Substitutions in a minibinder against a DMP19 domain protein

The target was the DNA mimic protein DMP19 C-terminal domain-containing protein from Chlorogloea sp. CCALA 695.

Target sequence: MTTWQTLAEQANDKWYNGSLKNKRYTKFIKALPKIEKEAVVLKDLLCLVTNGGFWQWIVNGYCVSIAEVIEVLKQIRKPASIKLLLMLVQIEPYLRKNSEKGDGFEKLVVAAIVDENNPFWDRLDRFSYQFHEFREVWEQEVEAYLATQI

Starting binder sequence: MSDEEAEEKLRKLAERLHDVGLDQAAIASIGLEVTDVLYAAGDISEEKAKDYKDFFNLMKVLKSSTPEKAVRMARQLKSFVYYLINKFLYYR

Backbone model:
Amino acid sequence: MTTWQTLAEQANDKWYNGSLKNKRYTKFIKALPKIEKEAVVLKDLLCLVTNGGFWQWIVNGYCVSIAEVIEVLKQIRKPASIKLLLMLVQIEPYLRKNSEKGDGFEKLVVAAIVDENNPFWDRLDRFSYQFHEFREVWEQEVEAYLATQI
Amino acid sequence: MSDEEAEEKLRKLAERLHDVGLDQAAIASIGLEVTDVLYAAGDISEEKAKDYKDFFNLMKVLKSSTPEKAVRMARQLKSFVYYLINKFLYYR
Repeated sequence: MTTWQTLAEQANDKWYNGSLKNKRYTKFIKALPKIEKEAVVLKDLLCLVTNGGFWQWIVNGYCVSIAEVIEVLKQIRKPASIKLLLMLVQIEPYLRKNSEKGDGFEKLVVAAIVDENNPFWDRLDRFSYQFHEFREVWEQEVEAYLATQI
Repeated sequence: MSDEEAEEKLRKLAERLHDVGLDQAAIASIGLEVTDVLYAAGDISEEKAKDYKDFFNLMKVLKSSTPEKAVRMARQLKSFVYYLINKFLYYR
């Protein structure tokens, strides 16, 4: 079992069975030790993007961790992590802009779905395809990073 | 409607959602059923339920200009319906 998987399982055990049970995701990740927080936000990104693209990570609300993800990717500083970082810095302004207007995340999502020519969708599809191409290298970068932090 | 009854109905709807593939009208129809369960459970207001229903009724008939865009729209709609279900089941 990888260091990444072990750390993510330790954090998730606190959420499902332990002291952080019934906390909303944002409260849960804020309460974790740094290394567990890094492991869980990266694992959630990996799982959601591989299952349904960046769209699924955004729509399911896990993108509230985008600042944490960006920060750990900066600390890793390896090529695949930098590619992913560059994708996220392009996504983040769309999320922040709509949040600040009080329209809510759901209004952004609905508007994006009904407009087949929405450039945000084209970008997310392209990023999801590109992520698949470097995903395994990125997973190795994350594992190596987390192994140095224990 | 009790939370336990709503959870059971939503889990069954999630199974149906998986089974309909990328049939956009079927996905939208499931979205309408999800909306009714969320309203009956007291999770969403009457106004919010109307907004969701207006959206899903539009999605039952909204067409895309290419097959590739139609697949994308259906996948995105499917993810949104899963979001509504999962928000009730896991994020409350």

Nothing here was measured; every structure and every effect on binding is a prediction.

When L62Y, S79M and Y83F were introduced into the starting binder, predicted binding became far looser. The binder's Tyr83 had rested against target Val59, Asn60 and Glu106 and hydrogen bonded to that glutamate, while Leu62 had leaned on target Val114 and Ser79 had only grazed the surface. Phenylalanine lacks the hydroxyl needed for the hydrogen bond, which may have contributed, but the mutant could not be placed reliably on the target, so its contacts were unknown. The starting design was kept.

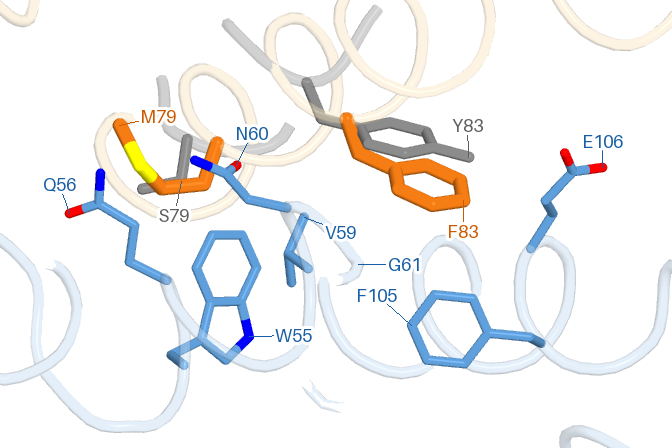
Y83F and S79M near target Trp55, Val59, Asn60 and Glu106, with old side chains in gray, new ones in orange and target residues in blue. The close-ups each come from a single predicted structure, whose polar contacts are dashed; the discussion ignores those that don't recur across predictions.

Versus the starting design, the mutant with L62K, R72K, M73R and S79V was predicted to bind better. Where Met73 had hardly reached the target, Arg73 hydrogen bonded to the backbone of target Ile113 and Val114, and Val79 made a nonpolar contact with target Val59 that serine had only approached. Lys72 kept the salt bridges to target Asp122 and Asp125 but gave up the arginine's contacts with target Trp121 and the Glu116 backbone. Lys62 only brushed target Val114, and the binder's Met59 shifted onto that valine from Ile113. The gains at positions 73 and 79 plausibly outweighed the losses, and all four substitutions were carried forward.

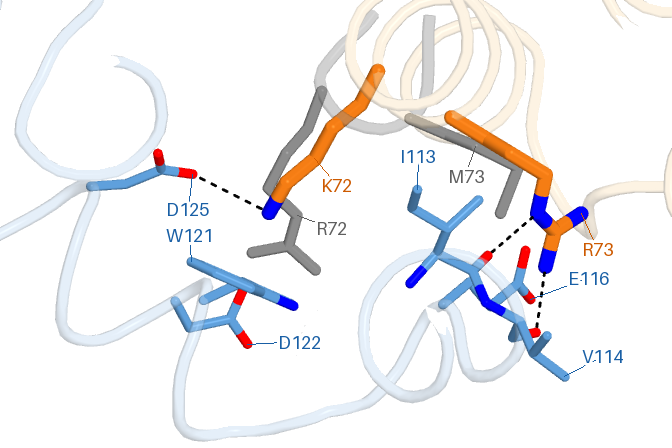
R72K and M73R beside target Ile113, Val114, Glu116, Trp121, Asp122 and Asp125.

Adding A14R, K63P and Q76R seemed to help predicted binding greatly. Gln76 had lain against target Trp55 and Ile113. Arg76 stayed on Trp55, added a backbone hydrogen bond with it and formed a salt bridge with target Asp125, while the binder's Arg73 gained a salt bridge to target Glu116. Arginine probably suited this site because it can lie along an aromatic ring and still deliver its charge to a nearby carboxylate. Positions 14 and 63 had little or no contact before or after, making Q76R the likeliest cause, although it was not tested alone. With all three retained, this became the best design so far.

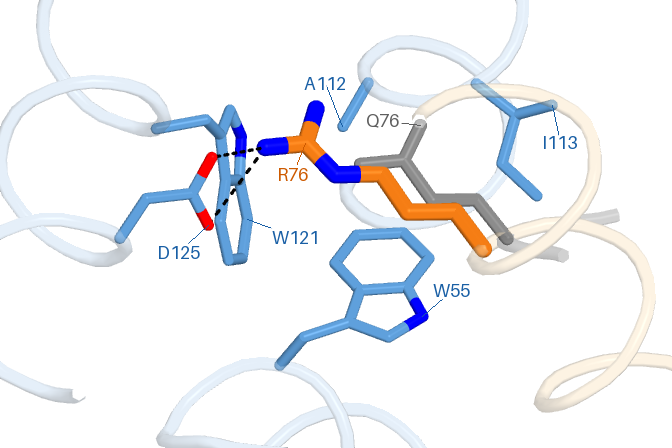
Q76R among target Trp55, Ala112, Ile113, Trp121 and Asp125.

Introducing F55Y, S64R and F80L gave much looser binding in the model, with no dependable arrangement of the complex. The binder's Phe55 and Phe80 had together covered a hydrophobic patch formed by target Val109, Val110, Ile113 and Val114, whereas Ser64 had scarcely met target Glu116. A hydroxyl on one ring and a smaller side chain in place of the other may have spoiled that cover. None of the three was kept.

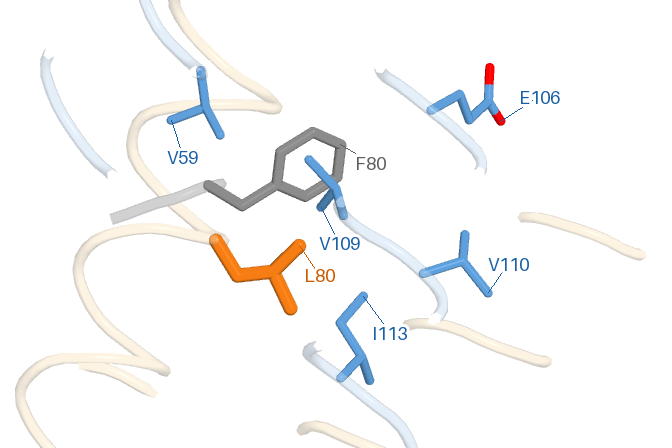
F80L with target Val59, Glu106, Val109, Val110 and Ile113.

Compared with the best design so far, the mutant carrying S65D, K69Y, R76Y and F80I was computed to bind far worse. Ser65 and Lys69 had held the target loop at Glu116 and Asn117, Arg76 had paired with target Asp125, and Phe80 had sat on the hydrophobic patch. No trustworthy structure emerged, but removing two positive charges and adding a negative one would be expected to suit this acidic surface poorly.

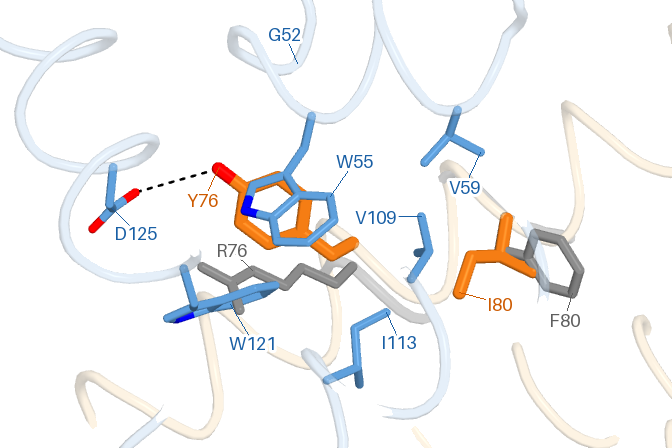
R76Y and F80I near target Trp55, Val59, Val109, Ile113, Trp121 and Asp125.

The combination of M59Y, S64H, K72N and Y91V appeared to hurt modelled binding badly. The short, neutral Asn72 barely reached target Asp122 and Asp125, with which lysine had formed salt bridges. Val91 lost the tyrosine's packing on target Trp15 and its hydrogen bond to target Tyr62. Tyr59 settled on target Ile113 instead of Val114, and His64 found no lasting partner. The binder's Phe55 and Leu58 also lost hydrophobic contacts, and new hydrogen bonds from Lys69 and Arg76 to the target backbone evidently did not compensate.

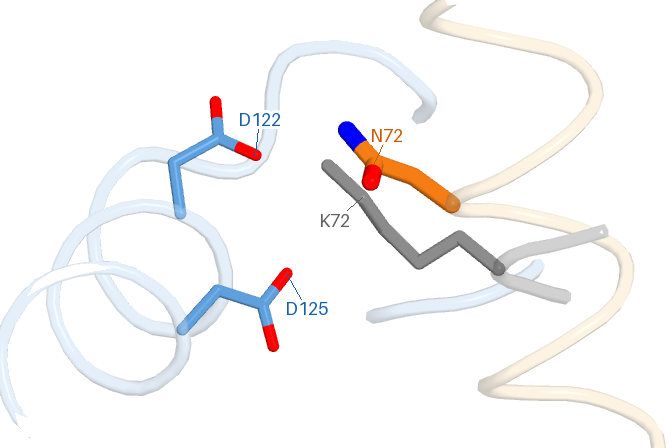
K72N beside target Asp122 and Asp125.

With K48N, S65R, K69Y and R73W in place, the prediction was far looser binding and no settled position on the target. Lys48 had formed a salt bridge with target Glu106, and Ser65, Lys69 and Arg73 had all converged on target Glu116. Asparagine cannot supply the lysine's charge, and bulky aromatic rings were probably poor replacements for flexible, basic side chains around the target loop.

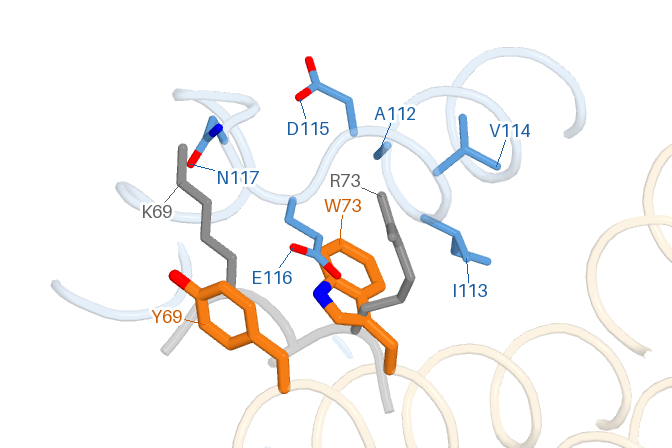
R73W and K69Y along the target stretch from Ala112 to Asn117.

Against the best design so far, K62R, K69R, R73V and R76K together were predicted to bind much worse. Arg69 reproduced the lysine's contacts, and Arg62 took over the hydrogen bonds to the backbone of target Ile113 and Val114 that Val73 could no longer make. However, position 73 lost its salt bridge to target Glu116. Lys76 lay against target Trp55, Ile113 and Trp121 without the arginine's backbone hydrogen bond or its salt bridge to Asp125, suggesting that a positive charge alone was not enough there.

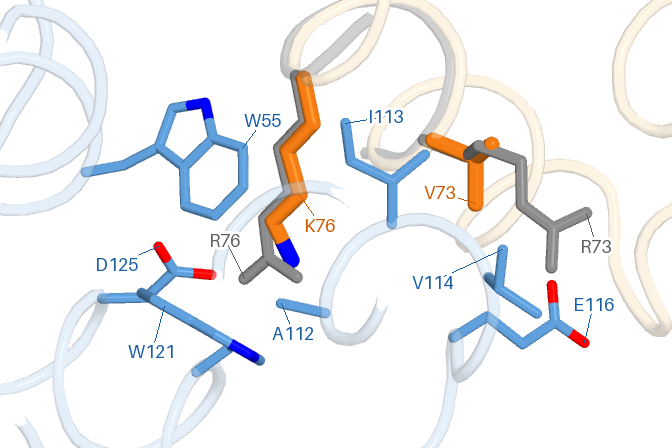
R76K and R73V with target Trp55, Ile113, Val114, Glu116, Trp121 and Asp125.

The substitutions Y52L, R76V and L77Y seemed very harmful to computed binding, and left the binder's placement uncertain. Leucine could not replace the hydrogen bond from Tyr52 to target Glu106, nor valine the salt bridge from Arg76 to target Asp125. Leu77 had been tucked against target Ile113, where tyrosine may have been too large.

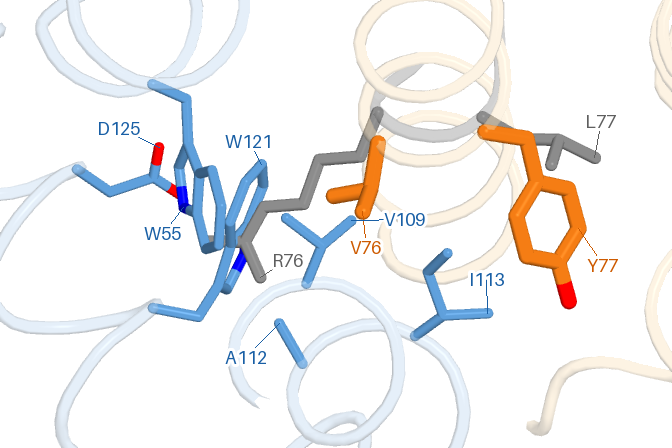
R76V and L77Y near target Trp55, Val109, Ile113, Trp121 and Asp125.

When P63K, K72N and V79F were introduced, modelled binding loosened sharply. Asn72 again failed to hold target Asp122 and Asp125, and Lys63 made no persistent contact. Valine at position 79 had by now fitted against target Trp55, Gln56 and Val59, but the larger phenylalanine no longer engaged Val59. The binder's Arg92 gained a backbone hydrogen bond with target Arg24, apparently too little to offset the missing salt bridges and altered packing.

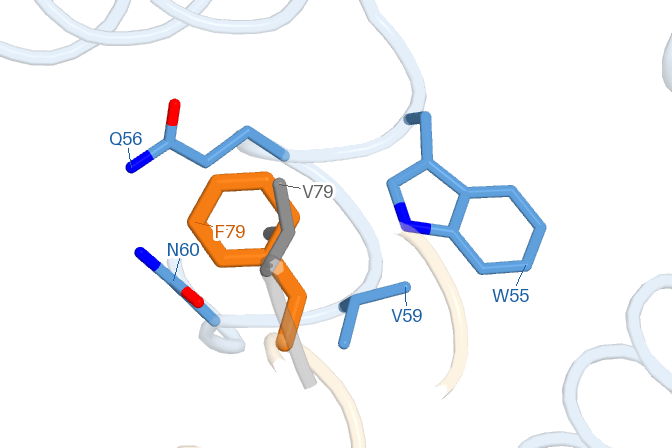
V79F beside target Trp55, Gln56, Val59 and Asn60.

Relative to the best design so far, the K48D, K62R and R76Q mutant had far worse predicted binding. Asp48 reversed the charge that had paired with target Glu106, and that contact vanished. Gln76 returned to packing on target Trp55 and Ile113 without bridging to Asp125. The binder's Arg73 also lost its salt bridge to target Glu116, and Leu77 came away from target Ile113. Arg62 added a hydrogen bond to the backbone of target Val114, but the broken charge pairs probably mattered more.

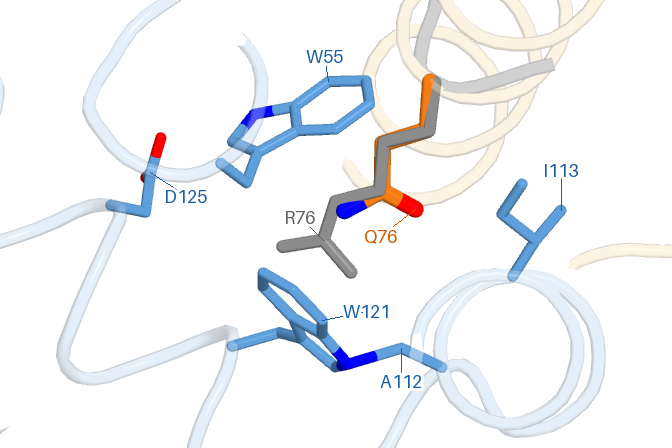
R76Q among target Trp55, Ala112, Ile113, Trp121 and Asp125.

Together, Y52L, S65N and V79S appeared to weaken binding severely in the prediction. Asn65 preserved the serine's hydrogen bonds with target Glu116 and added some packing, so the damage more likely arose elsewhere. Leu52 lost the tyrosine's hold on target Glu106, the small, polar Ser79 only skimmed target Trp55 and Val59, and the binder's Arg76 lost its backbone hydrogen bond with that tryptophan. A large predicted loss could thus occur without any change in charge.

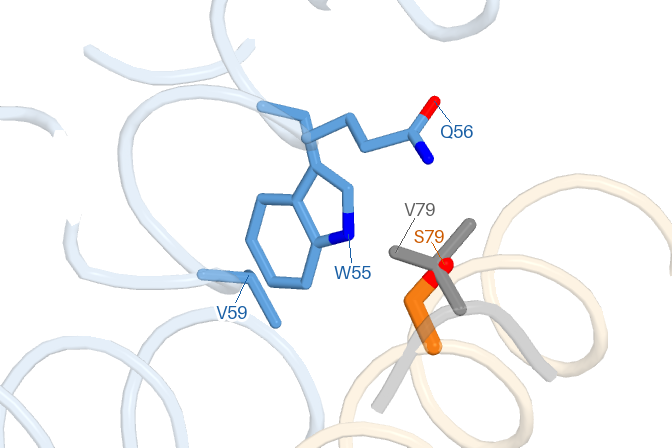
V79S with target Trp55, Gln56 and Val59.

Introducing K62Y, K69H, R73W and V79A led to far looser computed binding, with no reliable structure to inspect. Lys62, Lys69 and Arg73 had lined the target segment from Ile113 to Asn117. Exchanging them for rings presumably weakened the attraction to target Glu116, while alanine offered less surface than valine for packing beside target Trp55.

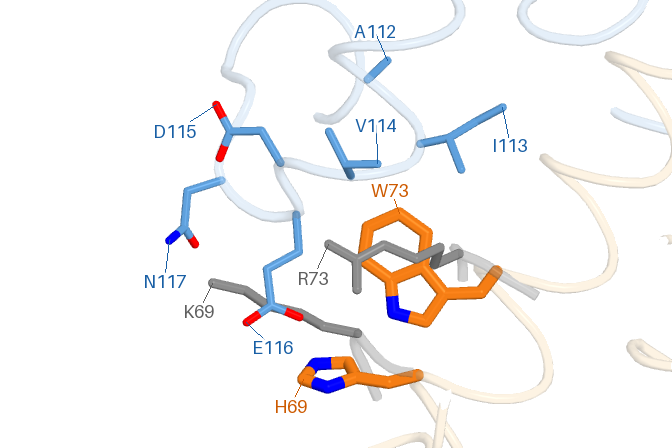
R73W and K69H beside target Ile113, Val114, Asp115, Glu116 and Asn117.

Set against the best design so far, the mutant with K72Y, R76G and F80T was predicted to bind far worse and found no convincing fit. It lacked both basic side chains that had paired with target Asp122 or Asp125, as well as the ring that had covered target Val109, Val110 and Ile113. Glycine may also have destabilized the binder's fourth helix, although these effects could not be separated.

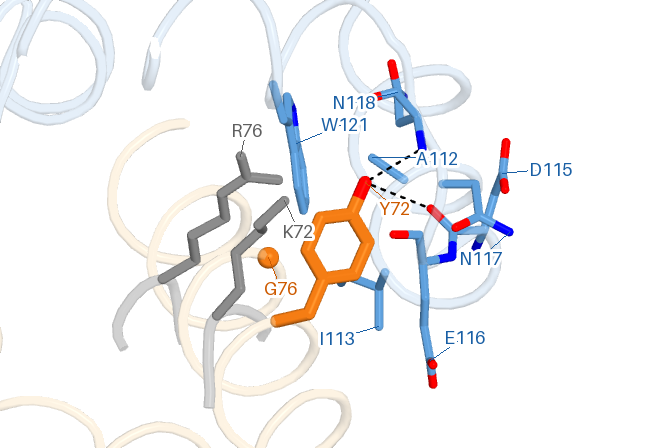
K72Y and R76G near target Ala112, Ile113, Glu116, Asn117 and Trp121.

The set S65T, K72R, R76F and V79D seemed to hurt predicted binding greatly. Thr65 kept the hydrogen bonds with target Glu116, and Arg72 reached that residue's backbone but bridged only to target Asp122. Phe76 rested on target Trp55 and Ile113, so neither position paired with target Asp125, and the binder's Arg73 lost its salt bridge as well. Asp79 hydrogen bonded to target Trp55 but put a charge in a largely nonpolar spot. These costs probably outweighed new packing by Phe80 on target Val59 and by Tyr83 on target Phe105.

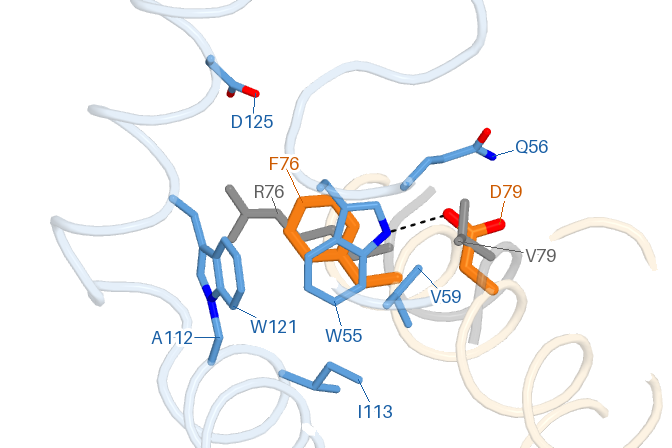
R76F and V79D with target Trp55, Gln56, Val59, Ile113 and Asp125.

The best design overall was the third mutant, which carried A14R, L62K, K63P, R72K, M73R, Q76R and S79V and was predicted to bind far better than the starting design.

Final binder sequence: MSDEEAEEKLRKLRERLHDVGLDQAAIASIGLEVTDVLYAAGDISEEKAKDYKDFFNLMKVKPSSTPEKAVKRARRLKVFVYYLINKFLYYR

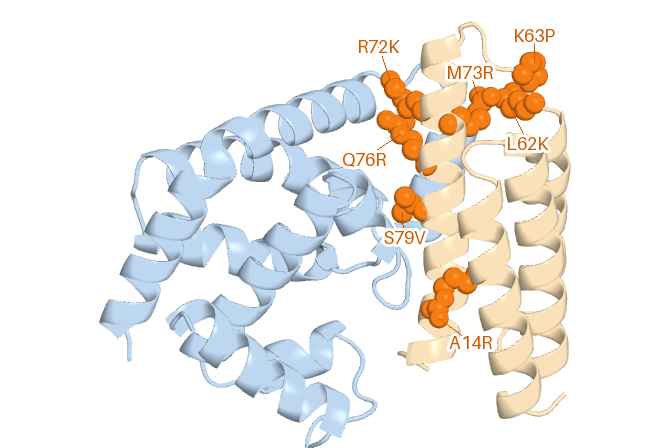
The whole final complex, with the target in pale blue, the binder in pale orange and side chains that differ from the start as orange spheres.

The predictions favored a binder that covered the target's hydrophobic patch and met the surrounding acidic residues with basic side chains. On the binder's fourth helix, this meant Arg76 for target Trp55 and Asp125, Lys72 for target Asp122 and Asp125, and Arg73 for target Glu116 and the nearby backbone. The compact, nonpolar Val79 fitted beside target Trp55 and Val59, while Phe55, Leu58, Met59, Leu77 and Phe80 covered the target patch between Val109 and Val114. At the edges, Lys48, Tyr52, Tyr83 and Lys87 surrounded target Glu106, Ser65 and Lys69 held the target loop, and Tyr91 met target Trp15 and Tyr62.

The predictions disfavored mutants that replaced Arg76, even with lysine, removed the positive charge at binder positions 48, 69, 72 or 73, shrank Phe80, gave up the interface tyrosines, or made position 79 smaller, bulkier or charged. Because every mutant carried several substitutions, these preferences were inferred from combinations and remained unproven for any single position.